Nanobody design against a bacterial muconolactone isomerase domain-containing protein

Target sequence: MPKTNGILTILSRKPSVNAEQIMKVMPAEIRATVKLYLEGKIQQWFMQADGGGVIFILNCKEVEEARGIIEGLPFSTESLVDEQYIPIGPLLPLGILLDDKKPE

Starting nanobody, numbered sequentially along the chain: QVQLQESGGGLVQAGGSLRLSCAASGNILFVIFMGWYRQAPGKERELVASIFDDGETNYADSVKGRFTISRDNAKNTVYLQMNSLKPEDTAVYYCAAIVIPEDFDPDYLGGFGWYWGQGTQVTVSS

A model of the two together, with the target as the first chain:
């Protein structure tokens, strides 16, 4: 099986957190995430289209490494978000389409 | 809506100087990051210089000591002073910014984004 290519991380705004708390921290959060991106730690990021969160694809092999990076970010240090970590790898079914046929 | 407008490109002889400008306009609450990227034919776009809202700057090794980025926060404008230009600096230079818009909704945390200018050609002749 192919190895983990990264860690998908979902940050969701906690229900108890209000707009003022988010706005106070947002510039620092964006600055920190852009710096991580330029360092090569973040491959891509996305907003959750249904609101309330952001999604990162991190260049990490293990969830513990990803957690260390994310827990250092302002939203996490201010306890504004919940975090989910999902290891991701190559799409295995597409690999089957590329295999040569070996009839016997 | 946010727009970036570059200016200052052109043709210059090796050893010469150019100053690029990029003005951000539109629906802007904060500009967190402004930077210059360049792309030569057949190459990938690369970061040349950047500046954050906290004043931190970064430079590609190939331009350190020759290029200087600066920012006028009142005008949401970034400048790239390019000295001691070399033929290897020939490229299209793109302004980039990360902006939080005035109508940012805290319920949609990803309501900020990357914005890019149209690019300005810099050609350095030997």
């Amino acid at each position: 099986m192919p190895k983990t290519n990264g860690i998908l991380t979902i940050l969701s705004r906690k229900p108890s957190v209000n707009a003022e708390q988010i706005m106070k921290v947002m510039p620092a959060e964006i600055r920190a995430t852009v710096k991580l991106y330029l360092e090569g730690k973040i491959q891509q990021w996305f907003m959750q289209a249904d609101g309330g969160g952001v999604i990162f694809i991190l260049n990490c092999k293990e969830v513990e490494e990803a957690r260390g990076i994310i827990e250092g970010l302002p939203f996490s240090t201010e306890s504004l978000v919940d975090e989910q970590y999902i290891p991701i790898g190559p799409l295995l079914p597409l690999g089957i389409l590329l295999d040569d046929k070996k009839p016997e | 809506q946010v727009q970036l407008q570059e200016s200052g490109g052109g043709l210059v002889q090796a050893g010469g100087s150019l100053r690029l400008s990029c003005a951000a306009s539109g629906n802007i609450l904060f500009v967190i990051f402004m930077g210059w990227y360049r792309q030569a034919p057949g190459k990938e776009r690369e970061l040349v210089a950047s500046i954050f809202d906290d004043g931190e700057t970064n430079y590609a090794d190939s331009v350190k000591g020759r290029f200087t980025i600066s920012r006028d926060n009142a005008k949401n404008t970034v400048y790239l002073q390019m000295n001691s230009l070399k033929p290897e600096d020939t490229a299209v230079y793109y302004c980039a910014a990360i902006v939080i818009p005035e109508d940012f909704d805290p319920d949609y945390l990803g309501g900020f984004g990357w914005y890019w200018g149209q690019g300005t050609q810099v050609t350095v002749s030997s």

All structures and binding outcomes here came from computation, and none was measured.

Trial 1. Tyr108→Lys, in CDR3, left the predicted stability of the complex essentially unchanged. The tyrosine had rested against Gly51 in a target loop, whereas the lysine only grazed target Met47 and Gly52. The ring apparently contributed little, and the starting design remained the parent sequence.

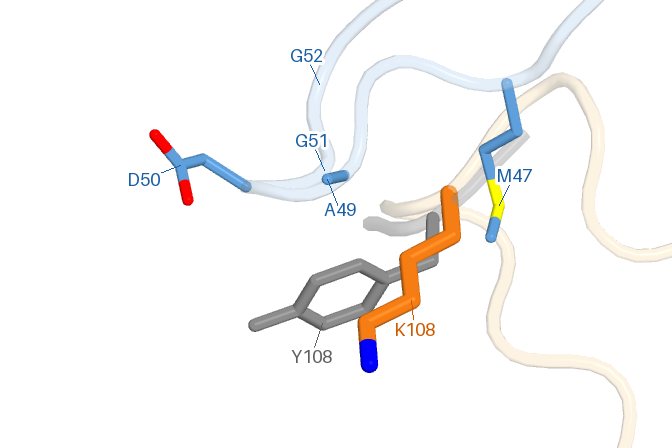
Tyr108→Lys near target Met47, Gly51 and Gly52, with the old side chain gray, the new one orange and target residues blue. These views use one predicted model apiece and draw its polar contacts as dashes; only those that persist from model to model count as bonds in the text.

Trial 2. Asn58→Arg, in CDR2, was predicted to stabilize the complex. The asparagine had made no consistent contact, but the arginine lay along target Lys35 and formed a salt bridge with target Glu39. Its length and charge probably let it reach an unused acid on this helix. The nanobody's framework Leu47 also met target Leu38. This variant became the parent sequence.

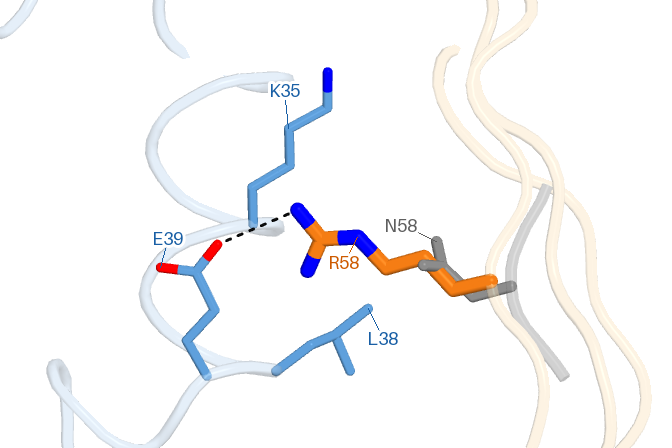
Asn58→Arg beside target Lys35, Leu38 and Glu39.

Trial 3. Arg58→Lys underperformed the parent sequence in silico and was dropped. The lysine only brushed target Leu38 and Glu39, the salt bridge disappeared, and nanobody Leu47 lost its contact. Positive charge alone seemed insufficient, perhaps because arginine's longer reach and broad guanidinium group suit the glutamate better.

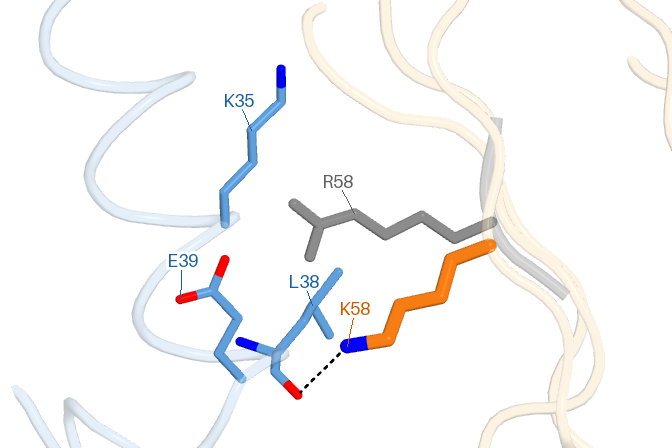
Arg58→Lys beside target Lys35, Leu38 and Glu39.

Trial 4. Asp54→Ala/Glu56→Phe/Gly111→Ile was predicted to destabilize the complex severely and was discarded. In the parent sequence, CDR2's Asp54 had paired with target Arg31 and Lys35, and Glu56 with Lys35, while CDR3's Gly111 had skimmed target Met47. The variant could not be placed reliably on the target. Removing acids opposite a basic patch was a plausible cause, though added bulk at 111 could also have mattered.

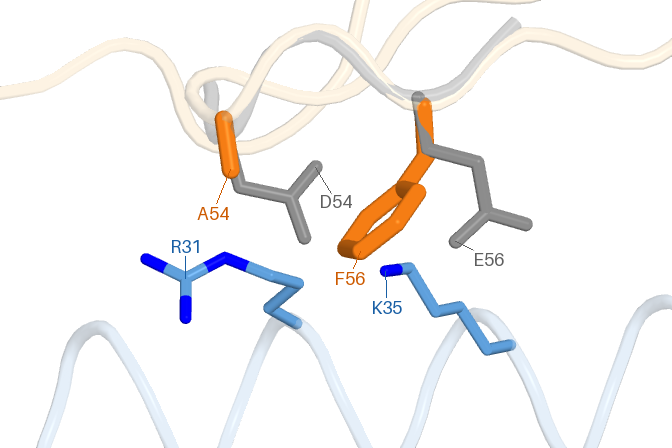
Asp54→Ala and Glu56→Phe near target Arg31 and Lys35, with the variant laid onto the earlier pose.

Trial 5. Asp53→Trp/Ile100→Phe/Phe112→Met fell far below the parent sequence in silico and was not kept. CDR2's Asp53 had formed a salt bridge with target Arg31. In CDR3, Ile100 had covered target Pro27 and Ile30, and Phe112 target Ile30 and Trp45. No dependable binding mode emerged, so the lost charge could not be separated from the reshaped hydrophobic surface.

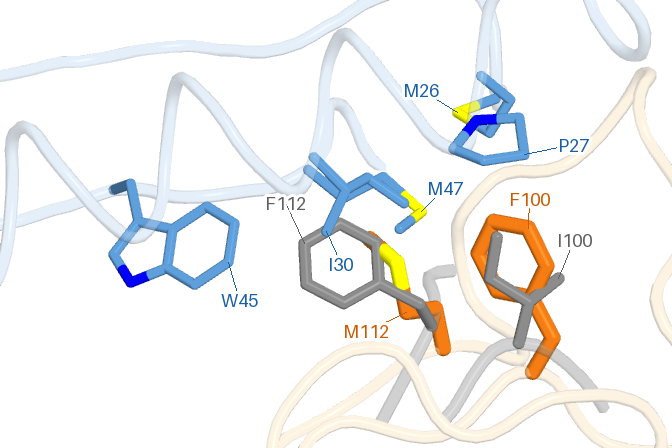
Ile100→Phe and Phe112→Met near target Met26, Pro27, Ile30, Trp45 and Met47.

Trial 6. With Asp54→Ala/Glu56→Ile/Pro106→Asp, the complex was predicted to be greatly destabilized, and the parent sequence stood. The mutations removed the same CDR2 acids as trial 4 and put a charge where CDR3's Pro106 had nestled among target Ala19, Ile22 and Met23. The modelled placement was again uncertain. Either the missing salt bridges or a carboxylate against that nonpolar patch might have been responsible.

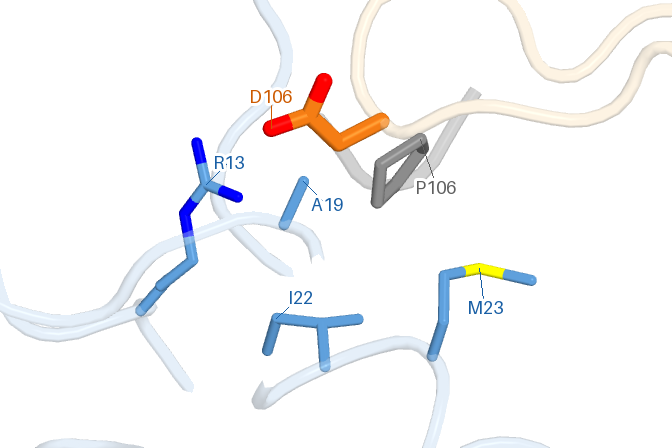
Pro106→Asp near target Arg13, Ala19, Ile22 and Met23, with the variant laid onto the earlier pose.

Trial 7. Leu109→Ile, in CDR3, outperformed the parent sequence in silico and replaced it. The isoleucine kept leucine's contacts with target Ile22, Gly53 and Phe75 and added Val54. Nanobody Phe112 gained contact with target Thr33 and a backbone hydrogen bond to Trp45, although nanobody Asp54 lost its salt bridge to target Arg31. Branching closer to the backbone may have fitted this hydrophobic pocket better and settled the loop against the target's strands.

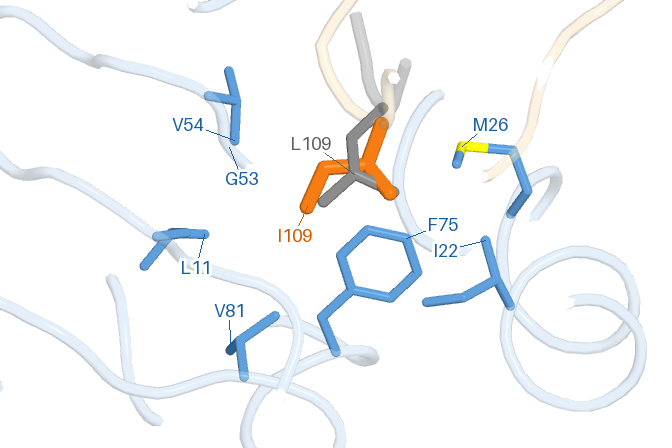
Leu109→Ile among target Leu11, Ile22, Met26, Gly53, Val54, Phe75 and Val81.

Trial 8. Phe104→Ala, in CDR3, was predicted to destabilize the complex and was set aside. The ring had lain across Met23 and Met26 on a target helix, while alanine scarcely reached Met23. Nanobody Phe112 also lost its hydrogen bond to target Trp45. Nanobody Asp53 and Asp54 engaged target Arg31 more fully, but this apparently did not compensate for uncovering the methionines, which pair well with aromatic rings.

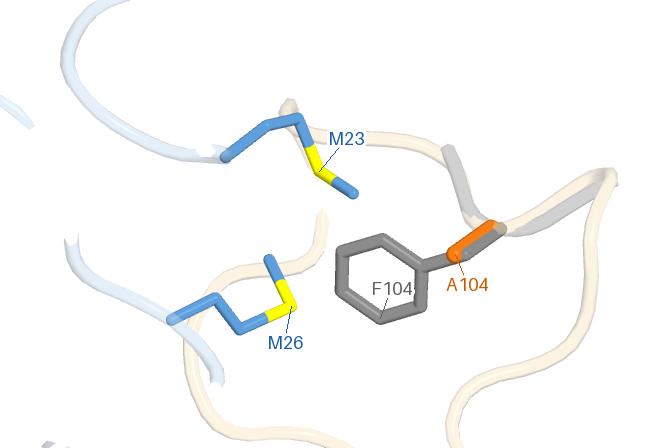
Phe104→Ala opposite target Met23 and Met26.

Trial 9. Asp107→Gly, in CDR3, underperformed by a wide margin in silico and was rejected. The aspartate had formed a salt bridge with target Arg13 and a main-chain hydrogen bond with Gly52, and glycine kept neither. Nanobody Ile109 and Phe112 also lost the contacts gained in trial 7. The likely explanation was that removing a charged anchor and adding flexibility loosened the surrounding loop.

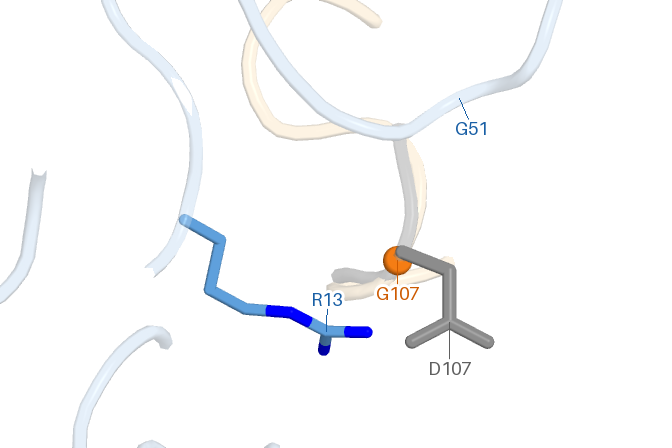
Asp107→Gly near target Arg13 and Gly51.

Trial 10. Glu56→Asp/Tyr108→Lys/Gly111→Ala was predicted to stabilize the complex, and all three mutations entered the parent sequence. The shorter acid at 56 kept its salt bridge to target Lys35 and now also pressed against it. Lys108 retained tyrosine's contact with target Met47 but not Gly51, and Ala111 leaned on Met47, which glycine had only skimmed. The main-chain hydrogen bond to target Gly52 passed from nanobody Asp107 to Ile109, while nanobody Arg58 sat near the like charge of target Lys35. Tyr108→Lys alone had been neutral in an earlier background, hinting at the other mutations, but neither was isolated.

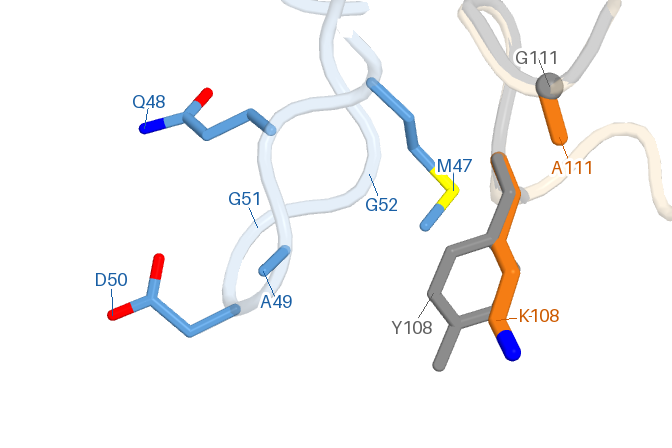
Tyr108→Lys and Gly111→Ala beside the target stretch from Met47 to Gly52.

Trial 11. Asp56→Asn/Ile98→Phe/Ile109→Tyr underperformed heavily in silico, leaving the parent sequence in place. Asn56 lost the salt bridge to target Lys35, and nanobody Arg58 lost its bridge to target Glu39. CDR3's Phe98 added target Ile30 to isoleucine's contacts with Val34 and Trp45. Tyr109 lay outside the Ile22 and Phe75 pocket, against target Met47 and Ala49. It may have been too large to fit, though the lost salt bridges could also have contributed.

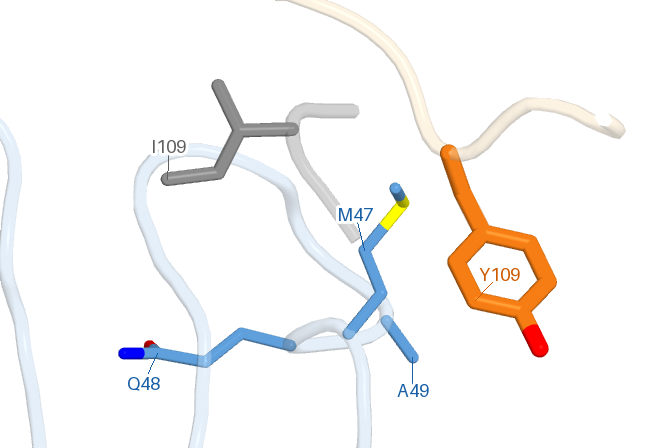
Ile109→Tyr near target Met47, Gln48 and Ala49, with the old binder laid onto the new pose.

Trial 12. Ile100→Val performed on a par with the parent sequence in silico and was not adopted. Isoleucine had contacted target Met26, Pro27 and Ile30, whereas valine only lightly touched Met23 and Ile30. The reduced packing suggested a cost, so the contacts did not explain the tie.

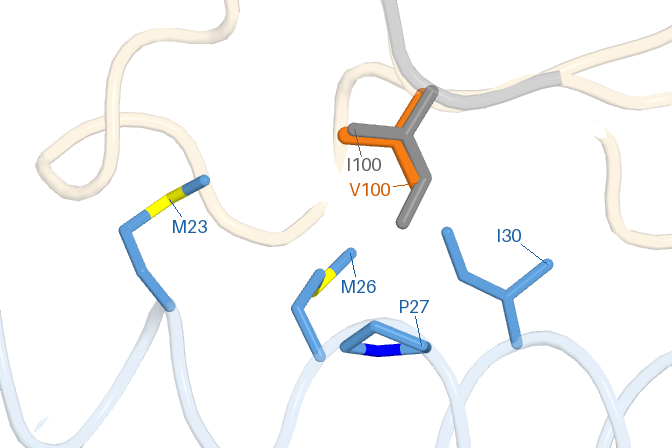
Ile100→Val near target Met23, Met26, Pro27 and Ile30.

Trial 13. Gly110→Gln, in CDR3, was predicted to destabilize the complex and was not retained. Glycine had lain lightly against the target strands at Trp45 to Met47 and Gly52 to Val54, but glutamine made no lasting contact. Nanobody Ile109 lost target Ile22 and its bond to Gly52, and nanobody Pro106 lost its backbone hydrogen bond to target Arg13. There was probably too little room for a side chain, so the loop shifted.

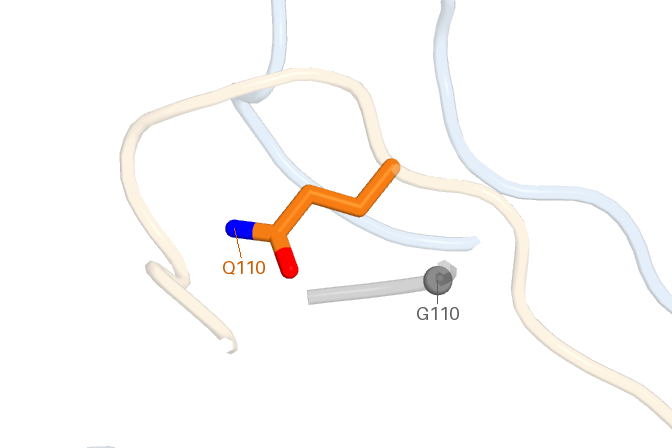
Gly110→Gln, with the old binder laid onto the new pose and no target residue close enough to draw.

Trial 14. Asp56→Thr/Phe104→Leu/Gly110→Ser was predicted to destabilize the complex sharply, so the parent sequence was unchanged. Thr56 exchanged the salt bridge with target Lys35 for a hydrogen bond. Leu104 no longer held target Met23 and Met26, Ser110 left the strands, and nanobody Pro106 again lost its bond to target Arg13. This echoed the single mutations at 104 and 110, without showing which change mattered most.

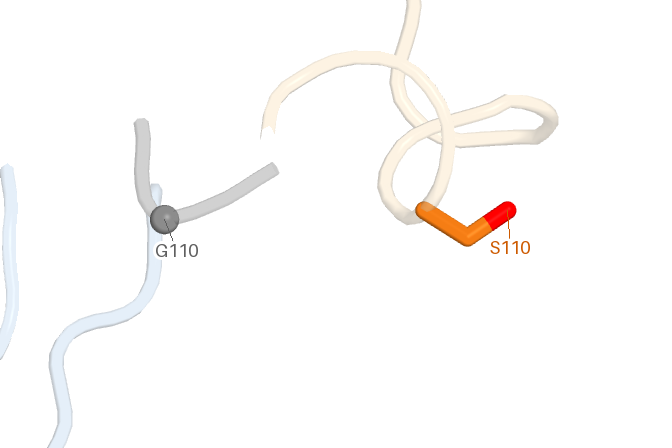
Gly110→Ser, with the old binder laid onto the new pose and no target residue within drawing range.

Trial 15. Ile109→Leu underperformed in silico, and isoleucine stayed. Leucine contacted only target Met47, giving up the pocket of Ile22, Gly53, Val54 and Phe75 and the main-chain bond to Gly52. Nanobody Pro106, Ala111 and Phe112 lost contacts too. Since the two residues are isomers, this result and trial 7 pointed to side-chain shape as the deciding property.

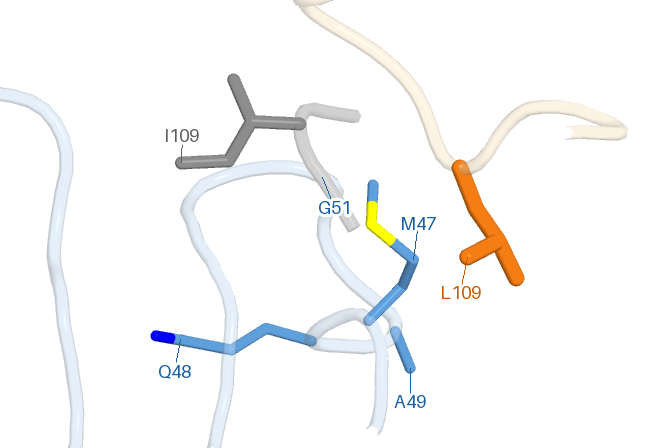
Ile109→Leu near target Met47, Gln48, Ala49 and Gly51, with the old binder laid onto the new pose.

Trial 16. For Phe33→Gln/Arg58→Ile/Ile98→Phe, the prediction was a strongly destabilized complex, and the variant was dropped. CDR1's Gln33 still touched target Val34 and Leu38, but offered a polar amide in place of a ring. Ile58 met target Leu38 and gave up the salt bridge to Glu39. Phe98 again reached target Ile30, while nanobody Ile100 lost target Met26 and Pro27. The new packing apparently did not offset the losses, but no single mutation could be blamed.

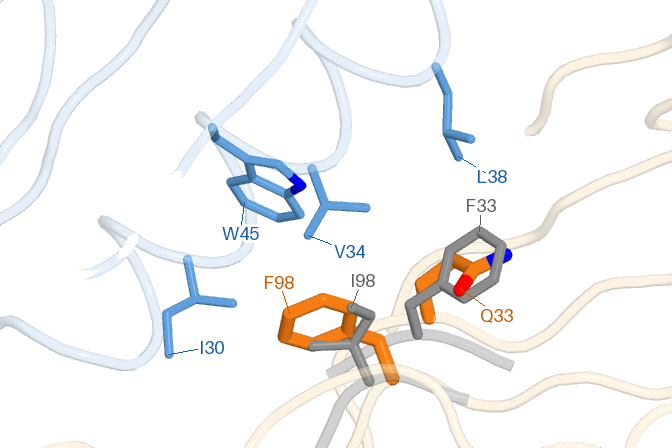
Ile98→Phe and Phe33→Gln near target Ile30, Val34, Leu38 and Trp45.

Trial 17. Phe104→Tyr made no appreciable difference in silico, and phenylalanine was kept. Tyrosine covered target Met23 and Met26 as phenylalanine had. Alongside the alanine and leucine variants, this suggested that the ring mattered and an added hydroxyl was merely tolerated.

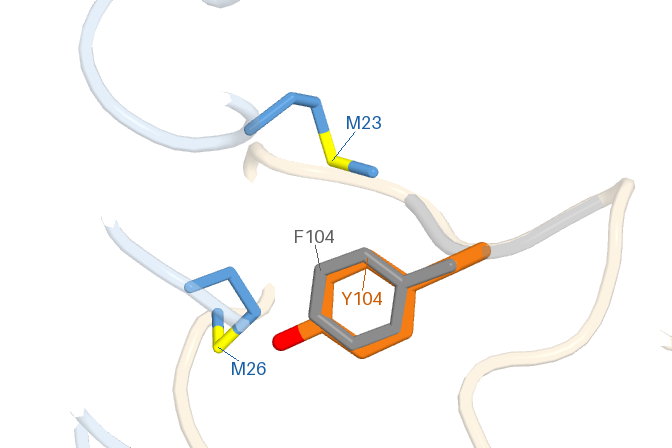
Phe104→Tyr opposite target Met23 and Met26.

Trial 18. Lys108→Asn/Ile109→Leu/Trp114→Leu underperformed the parent sequence in silico and was discarded. Asn108 kept the contact with target Met47. Leu109 stayed by target Gly53, Val54 and Phe75 but lost Ile22 and the bond to Gly52. CDR3's Trp114 had rested against target Tyr37 and Trp45, and its replacement held neither. Leucine at 109 had already been unfavorable alone, so the cost of losing the indole remained uncertain.

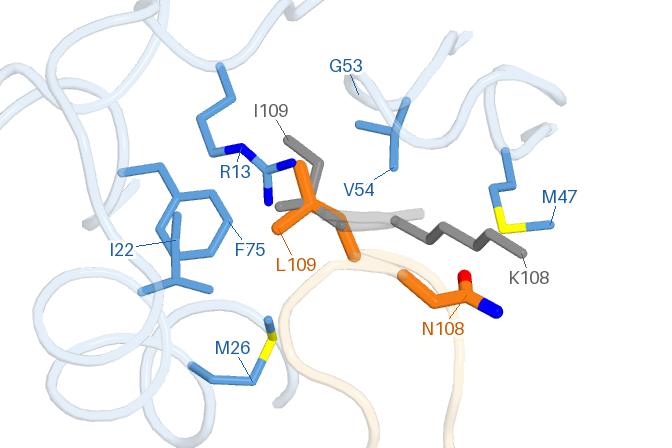
Ile109→Leu and Lys108→Asn among target Arg13, Ile22, Met26, Met47, Val54 and Phe75.

Trial 19. Ile98→Glu/Lys108→Arg/Gly110→Ala was predicted to destabilize the complex greatly and was not carried forward. Glu98 lost target Trp45 and placed a charge against nonpolar Ile30 and Val34. Arg108 left target Met47, which Ala110 only grazed, and nanobody Ile109 lost target Ile22, Gly52 and Gly53. Both a poorly solvated acid and crowding at 110 were plausible causes.

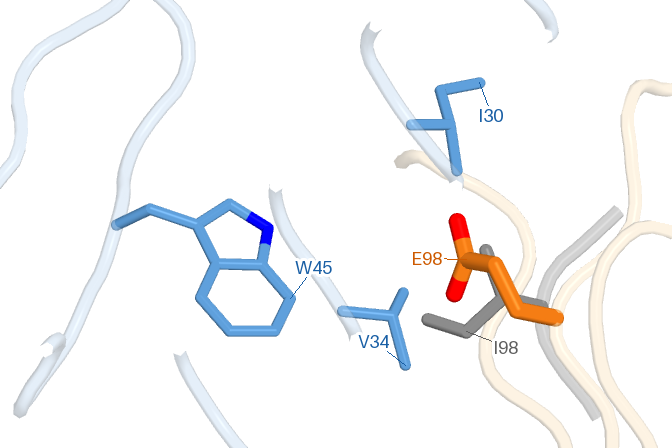
Ile98→Glu near target Ile30, Val34 and Trp45.

The best design was the parent sequence from trial 10, carrying Glu56→Asp/Asn58→Arg/Tyr108→Lys/Leu109→Ile/Gly111→Ala. It far outperformed the starting nanobody in silico, with a confidently predicted interface.

Final sequence: QVQLQESGGGLVQAGGSLRLSCAASGNILFVIFMGWYRQAPGKERELVASIFDDGDTRYADSVKGRFTISRDNAKNTVYLQMNSLKPEDTAVYYCAAIVIPEDFDPDKIGAFGWYWGQGTQVTVSS

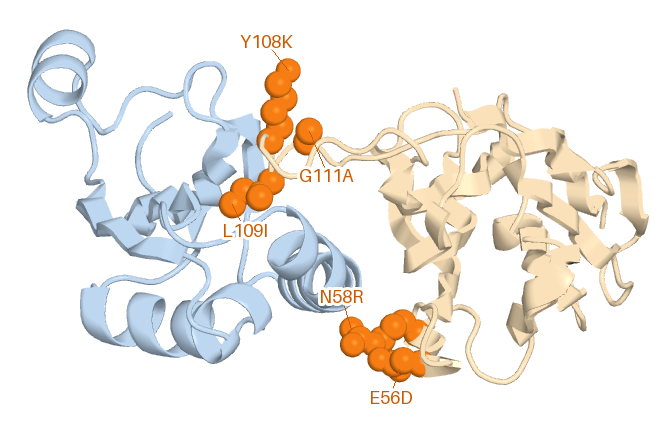
The final complex, with the target pale blue, the binder pale orange and side chains that differ from the start as orange spheres.

The predictions favored a CDR3 fitted closely against the target's strands and helices. Its best-supported features were Asp107 opposite target Arg13, isoleucine at 109 in the pocket by target Ile22 and Phe75, glycine at 110, and an aromatic ring at 104 over target Met23 and Met26. Positions 100 and 108 tolerated valine and lysine, respectively.

In CDR2, the predictions favored arginine at 58 to reach target Glu39. They were also consistent with keeping acids at 53, 54 and 56 opposite target Arg31 and Lys35, and nonpolar residues at 33, 98, 106, 112 and 114, although these positions changed only in combination. Nanobody Phe30, Ile32 and Phe52 added hydrophobic contact along the target helix from Pro27 to Leu38 but were never varied.

The changes to avoid, according to the predictions, were removing the acid at 107, placing leucine at 109, adding a side chain at 110, losing the ring at 104 and swapping Arg58 for lysine. Combinations that neutralized the CDR2 acids, enlarged residue 109 or put charge against the target's nonpolar surfaces were also disfavored.